# Mutating a nanobody against a plasmid stabilization protein

The target is a plasmid stabilization system protein from Euryarchaeota, or possibly one domain of it: MTWEIILTPGAERDLKNLPKADGKRIVDELTGLANEPYPRSCVKKLKGHKSMPLYSYRVGQYRIIMTIEDNVMVLFIIEIGGRGKIYRKY

The starting binder is a nanobody (VHH): EVQLVESGGGLVQPGRSLTLSCAASGFTVSNSAAGWYRQAPGKQRELVAAIYDSGTDYADSVKGRFTISRDNAKNSIYLQMNSLRPEDTALYYCAKLVVIRMRSYPLYKVSYWGQGTQVTVSS

The two are predicted to dock like this:
């Protein structure tokens, strides 16, 4: 059982704007998350988004914001950014 | 405890066919993305074919000659190789994949590798 990862165009742009090593690390971590049977247990649910639940996954100084679609086993990556920027926005 | 065991490699003449098999354990092939990679001497390992729920993908150099498939009853992945050429000579690896989609092009990340089976195409 393996989850698929889909990056929105914005998240793809975020990833490409990072240093190459950081981008590789994030892709490797997301690959590991996609191999978890229950990725939900590895991420933090963000408060205040009841109509569209959002989750945060930490990779070093970065936060990856996603939705989790259990019915189709997809992790939708919405945004990738530094923790200060993400904390203020989410 | 994910394991991938390749078989079916060997020495064949140019123009002949060969079928590679990959027996999977520790996961169900029907619910997972999988693929075949190859590594020729002095070259980097390259994707040959991938299969996932929404499709298949092939390297340009093998399109029309190779076919990837799954057999859910045997929990196995196959690579049918037709019209073999000397440049197809390589160590072939079965792989369990994670598919990362970006703007219509998938990125394949290998989660688990098999140990490889040698295919040699020579007169």

The site spans the target's first residues, a strand from E4 to L7, and helical stretches at P9 to K16 and V27 to N35. The binder's third variable loop, CDR3, pairs with that strand through the backbones of V99 and R101.

All complexes here are computer models, and the binding outcomes are predicted from them, not measured. Each variant is compared with the parent sequence, the best design up to that point. Numbering is sequential along each chain, not by an antibody scheme, and residues are the binder's unless marked as the target's.

## M to L at position 102, S to N at position 104

M102 rests against target L7 and E12, while S104 has no lasting partner. What happens when they become leucine and asparagine?

Prediction: The effect is strongly negative, and the binder cannot be placed reliably. This variant alone cannot show which mutation is responsible.

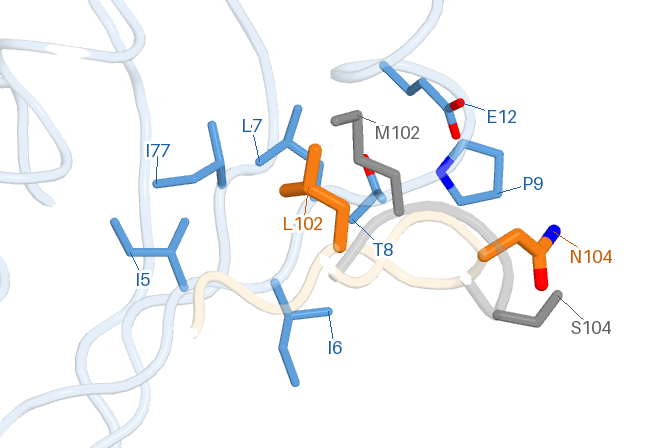
M to L at 102 and S to N at 104, overlaid on the parent pose near target L7 and E12, with old side chains gray, new ones orange and target residues blue. Dashes in these pictures mark polar contacts in a single prediction; the text goes by what most predictions agree on, which may be fewer bonds.

## V to E at position 98, V to I at position 99

V98 sits against target T31 and A34, and V99 pairs its backbone with target I5. How do glutamate and isoleucine fare here?

Prediction: Modeled binding is far weaker, with no dependable pose. Burying a charge at 98 is a plausible cause, though the two mutations are not separated.

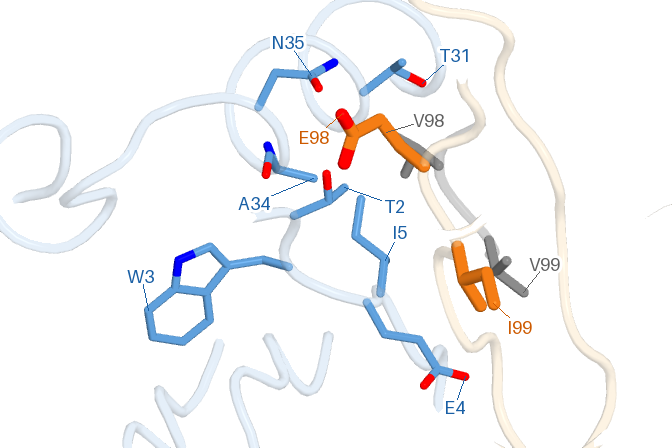
V to E at 98 and V to I at 99, overlaid on the parent pose near target I5, T31 and A34.

## Y to W at position 108

Y108, in CDR3, makes no consistent target contact. Does a larger ring matter?

Prediction: The variant is inferior by the score. W108 finds no partner either. V99 gains contact with target E4, while S111 loses its hydrogen bond to target N35, so the bulk may disturb the loop indirectly.

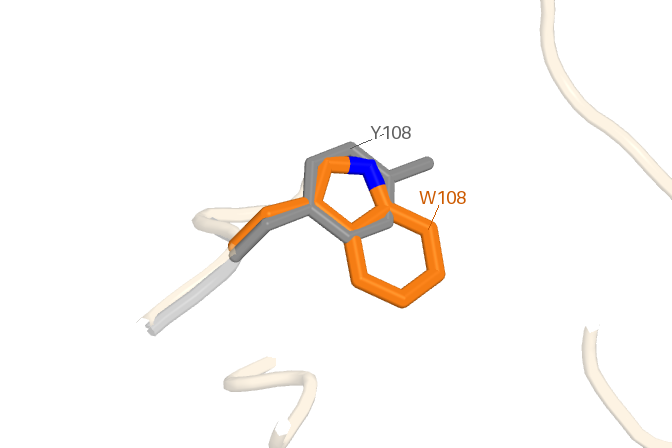
Y to W at 108, with no target residue near enough to draw.

## D to G at position 53

D53, in CDR2, does not engage the target. What does removing its acidic side chain do?

Prediction: The effect is neutral. Glycine also stays clear of the target, which probably explains the tolerance.

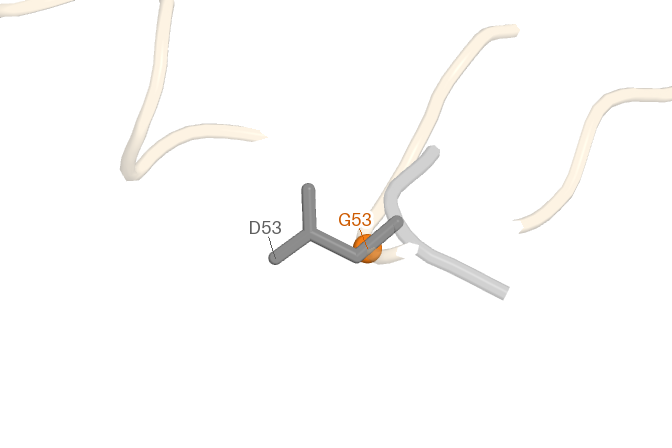
D to G at 53, with no target residue in range.

## M to L at position 102

M102 still lies against target L7 and E12. What does leucine do by itself?

Prediction: Computed binding is much weaker, and no reliable pose emerges. This mutation alone is thus enough to spoil the first variant. Branched leucine may fit the loop, as it stands, less easily than flexible methionine.

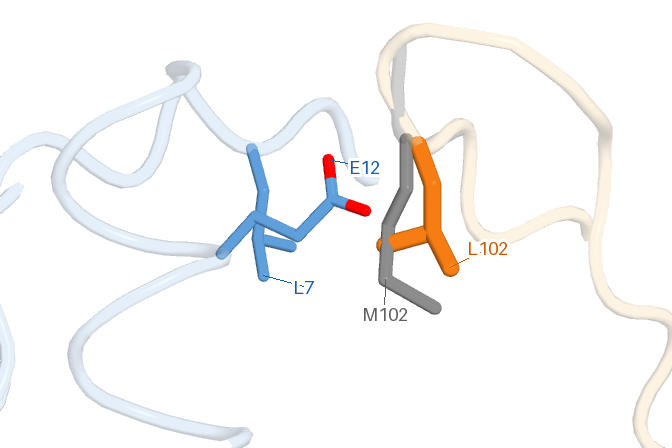
M to L at 102, beside target L7 and E12.

## V to Q at position 98

V98 meets the helix at target T31 and A34. How does uncharged, polar glutamine compare?

Prediction: It is far inferior by the score, and the binder's placement becomes uncertain. Since glutamine and glutamate variants both suffer, length or polarity is a likelier problem than charge alone.

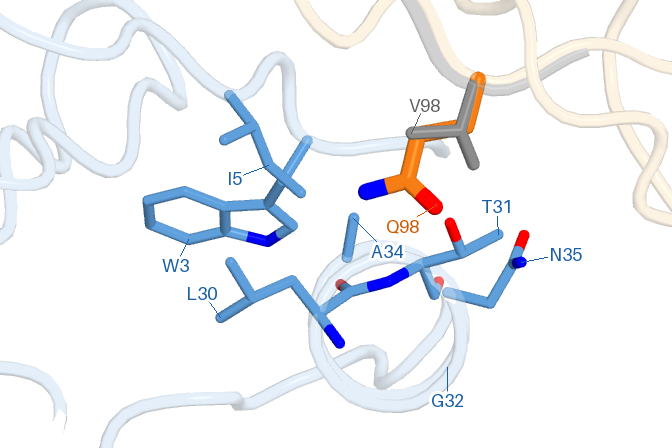
V to Q at 98, overlaid on the parent pose near target I5, T31 and A34.

## S to A at position 111

S111, in CDR3, hydrogen bonds to target N35. What follows from deleting its hydroxyl?

Prediction: Expected binding is weaker. Alanine only grazes target N35. The lost bond appears to matter, even though S104 gains one to target K16.

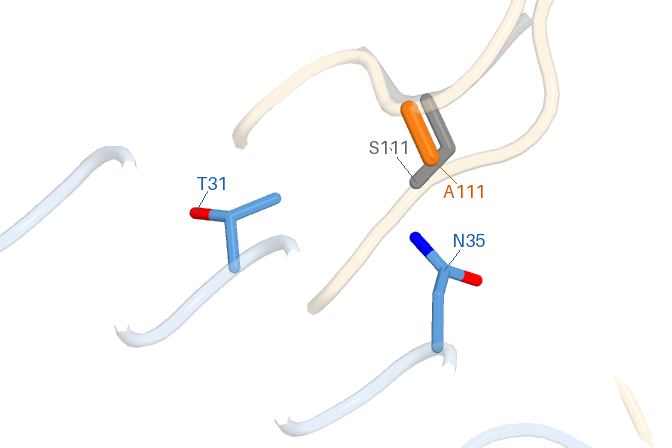
S to A at 111, beside target T31 and N35.

## K to H at position 109

K109, in CDR3, lies along target V27 and T31 and forms a salt bridge with target D28. What does histidine change?

Prediction: Modeled binding is about the same. H109 hydrogen bonds to target D28 and still contacts target T31, suggesting that the salt bridge is replaceable.

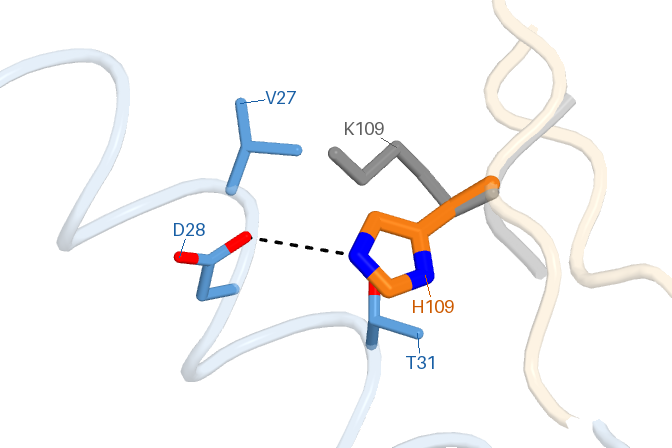
K to H at 109, beside target V27, D28 and T31.

## S to T at position 32

S32, in CDR1, brushes target M1 and T2. Does an added methyl group register?

Prediction: The variant is level with the parent sequence. Both T32 and V98 now rest against target T2, but these contacts apparently add little.

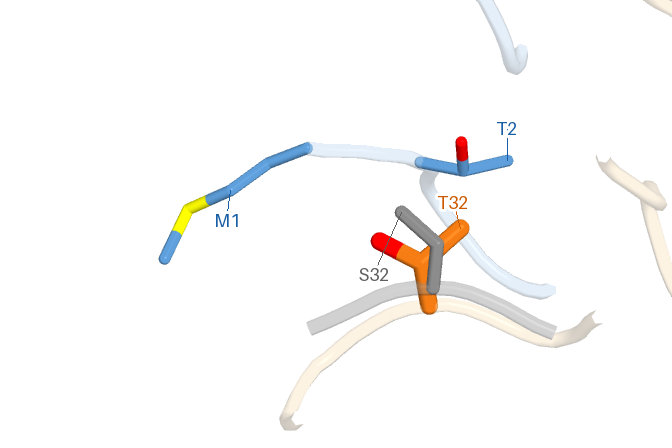
S to T at 32, beside target M1 and T2.

## M to L at position 102, Y to G at position 105

M102 contacts target L7 and E12, whereas Y105 has no regular partner. What do leucine and glycine do together?

Prediction: The effect is positive, and this becomes the parent sequence. L102 keeps methionine's contacts, and G105 makes no stable ones. Because leucine alone fares badly, the mutation at 105 is what makes it acceptable, perhaps by letting CDR3 bend more freely. Glycine alone is untested.

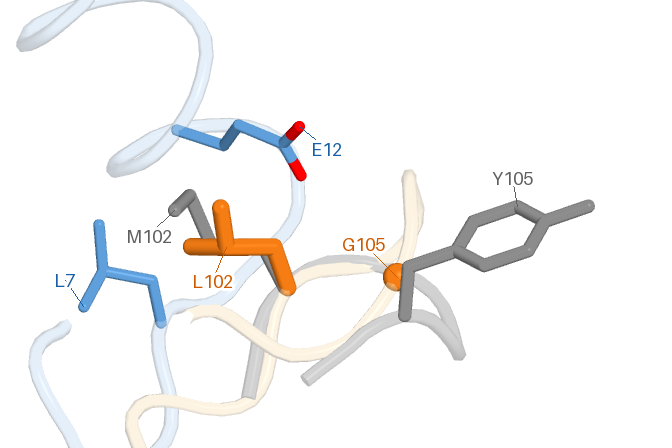
M to L at 102 and Y to G at 105, with target L7 and E12.

## K to S at position 109

K109 reaches across target V27 and T31 and pairs with target D28. How does a much shorter serine compare?

Prediction: Computed binding is stronger, and serine is carried forward. It gives up the salt bridge but touches and hydrogen bonds to target T31, while S104 gains a bond to target K16. A short side chain may cost less to hold still than lysine.

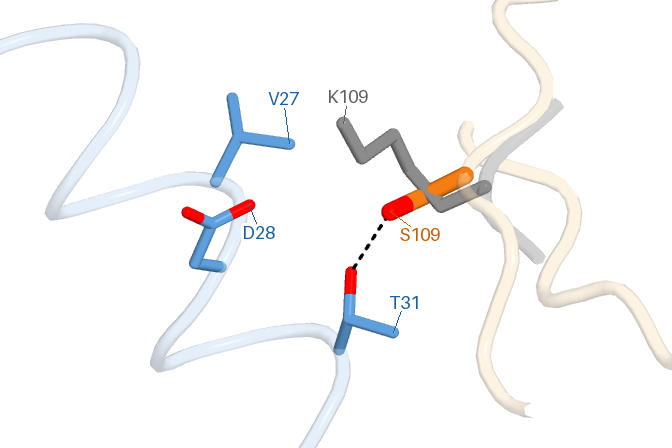
K to S at 109, beside target V27, D28 and T31.

## V to A at position 110

V110 lies between two contacting serines but has no firm target contact itself. Does trimming it matter?

Prediction: Expected binding is essentially unchanged. Alanine also lacks a partner, so this side chain probably contributes little. The parent sequence keeps valine.

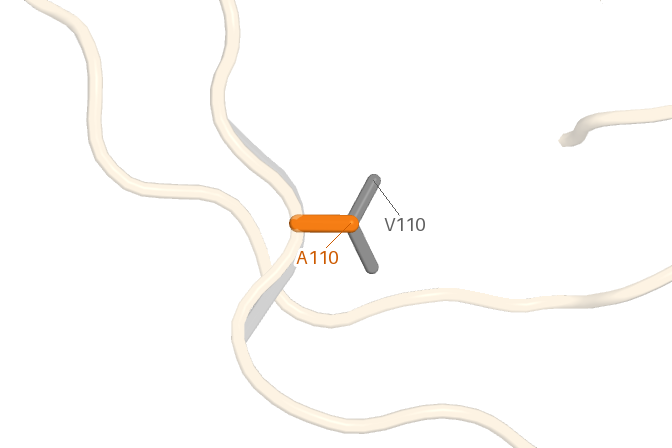
V to A at 110, with no target residue near enough to draw.

## S to E at position 54

S54, in CDR2, has no persistent target contact. What does a negative charge bring?

Prediction: The effect is neutral. Glutamate forms no lasting interaction and is not kept.

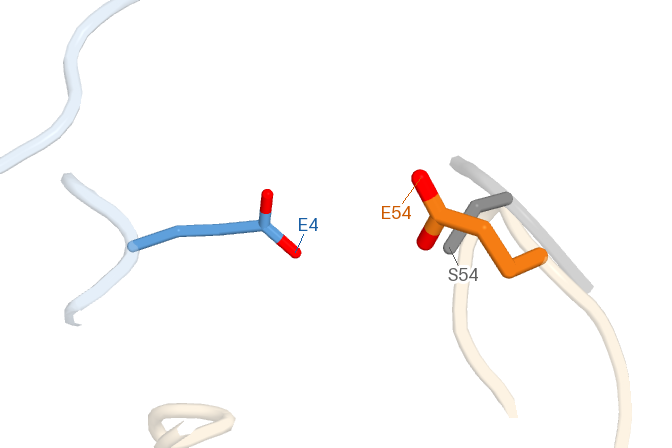
S to E at 54, with target E4.

## Y to W at position 108, V to A at position 110

Neither Y108 nor V110 holds onto the target. What if one grows while the other shrinks?

Prediction: Modeled binding weakens. W108 remains unpartnered, A110 skims target T31, and V99 gains contact with target E4. Tryptophan is the likelier cause, given how each mutation behaves alone.

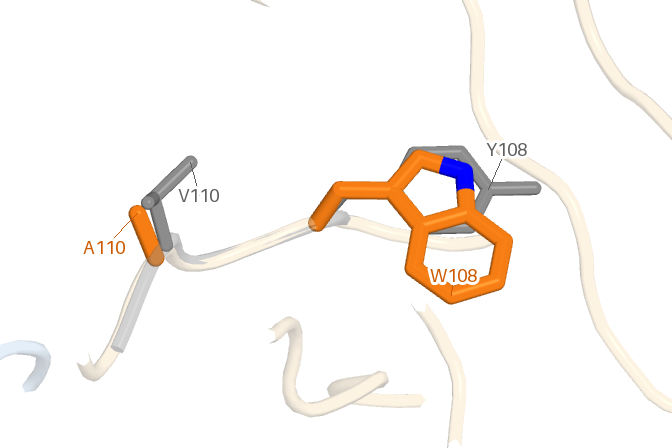
Y to W at 108 and V to A at 110, with no target residue in range.

## I to F at position 100

I100, between CDR3's two strand-pairing residues, leans on target I5. How does an aromatic ring fare?

Prediction: Phenylalanine is superior by the score and joins the parent sequence. It keeps target I5 and also reaches target V27 and L30, probably filling a hydrophobic space between strand and helix.

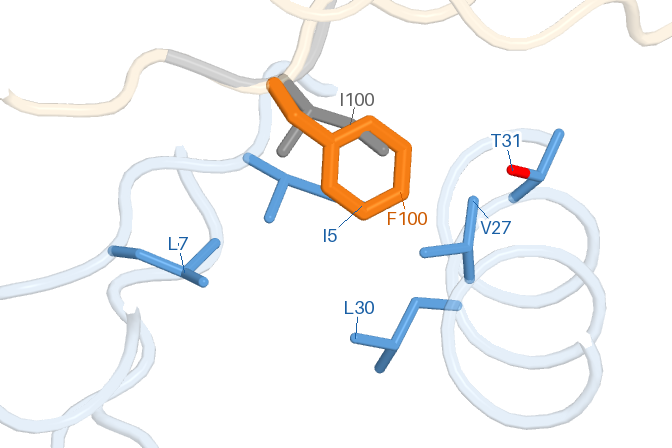
I to F at 100, among target I5, V27 and L30.

## N to T at position 31, V to A at position 99

N31, in CDR1, rests on target M1, and V99 bonds to the backbone of target I5. What do threonine and alanine do?

Prediction: The effect is negative. T31 only brushes target M1 and T2, while A99 preserves the backbone bond. Either mutation could contribute.

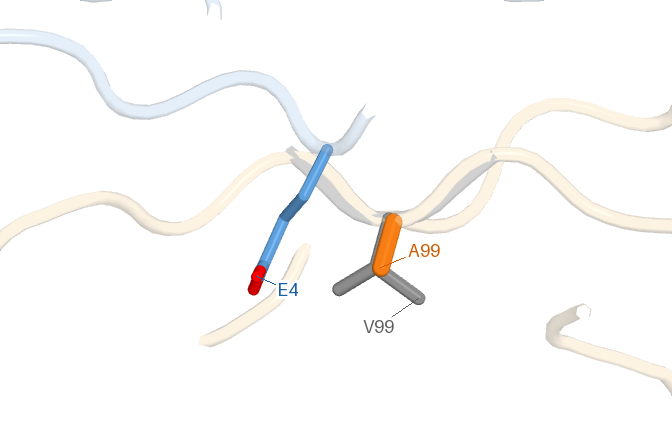
V to A at 99, one of the two mutations, beside target E4.

## V to A at position 99

V99 holds target I5 through its backbone. With N31 left in place, does shortening the valine matter?

Prediction: Computed binding is again weaker. The backbone bond survives, so the contacts do not explain the loss. Valine favors extended strands more than alanine does and may keep this segment in shape.

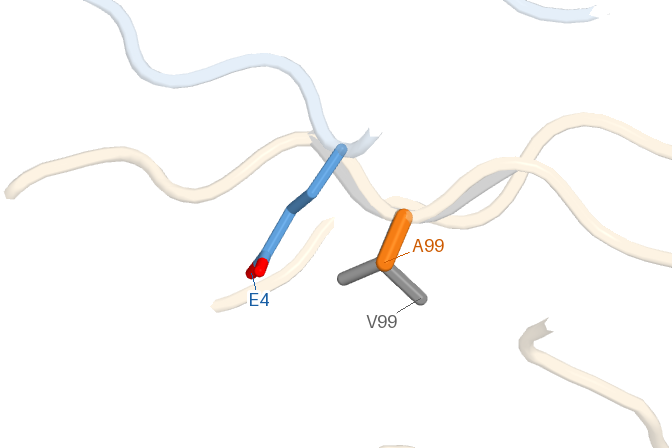
V to A at 99 alone, beside target E4.

## F to Y at position 100

F100 nestles among target I5, V27 and L30. What does one added hydroxyl do?

Prediction: Expected binding is far weaker. The binder shifts, Y100 merely grazes target L7 and E12, and S104 loses its bond to target K16. The nonpolar patch probably offers the hydroxyl neither room nor a partner.

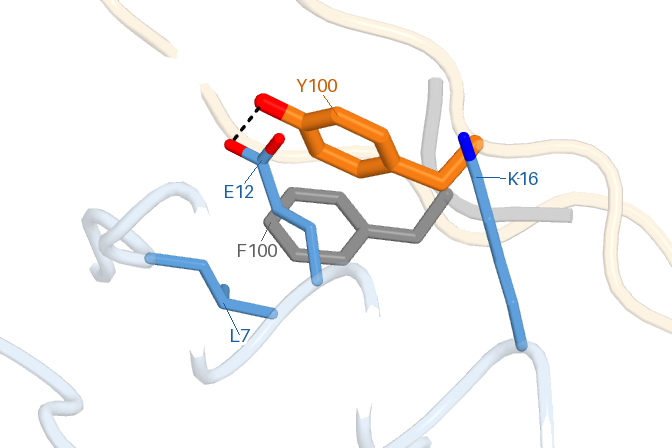
F to Y at 100, with the parent binder overlaid on the new pose near target L7, E12 and K16.

## The final design and what the target wants

The best design carries I to F at position 100, M to L at position 102, Y to G at position 105 and K to S at position 109. Its predicted binding is far stronger than the starting binder's, and its interface is modeled with confidence.

Its sequence is: EVQLVESGGGLVQPGRSLTLSCAASGFTVSNSAAGWYRQAPGKQRELVAAIYDSGTDYADSVKGRFTISRDNAKNSIYLQMNSLRPEDTALYYCAKLVVFRLRSGPLYSVSYWGQGTQVTVSS

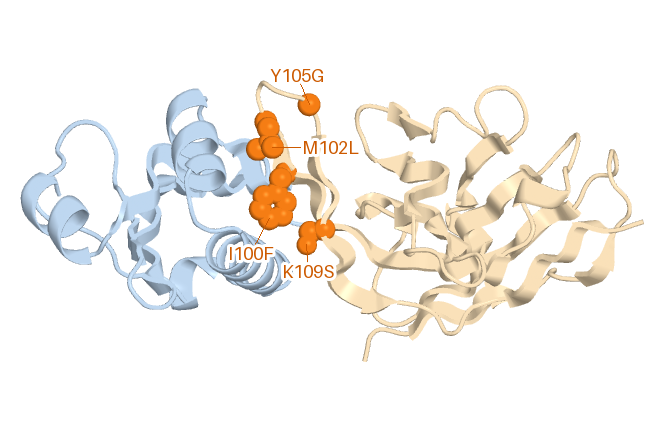
The final complex, with the target pale blue, the binder pale orange and the mutated side chains as orange spheres.

The predictions favor a CDR3 that pairs with the target's strand and covers the neighboring helix. V99 and R101 supply backbone bonds to target I5 and L7, and R101 adds a salt bridge to target E4. Valine is preferred to alanine at 99. Position 98 favors a compact nonpolar side chain, and position 100 a large hydrophobic ring that reaches target V27 and L30.

Leucine at 102 suits target L7 and E12 when glycine occupies 105. Around this core, the favored design uses small hydroxyl side chains: S109 for target T31, S111 for target N35 and, though never tested alone, S104 for target E12 and K16.

The predictions argue against long polar residues at 98, tyrosine at 100, leucine at 102 alongside Y105, tryptophan at 108 and loss of the hydroxyl at 111. The single mutations tried at 32, 53, 54 and 110 make little predicted difference.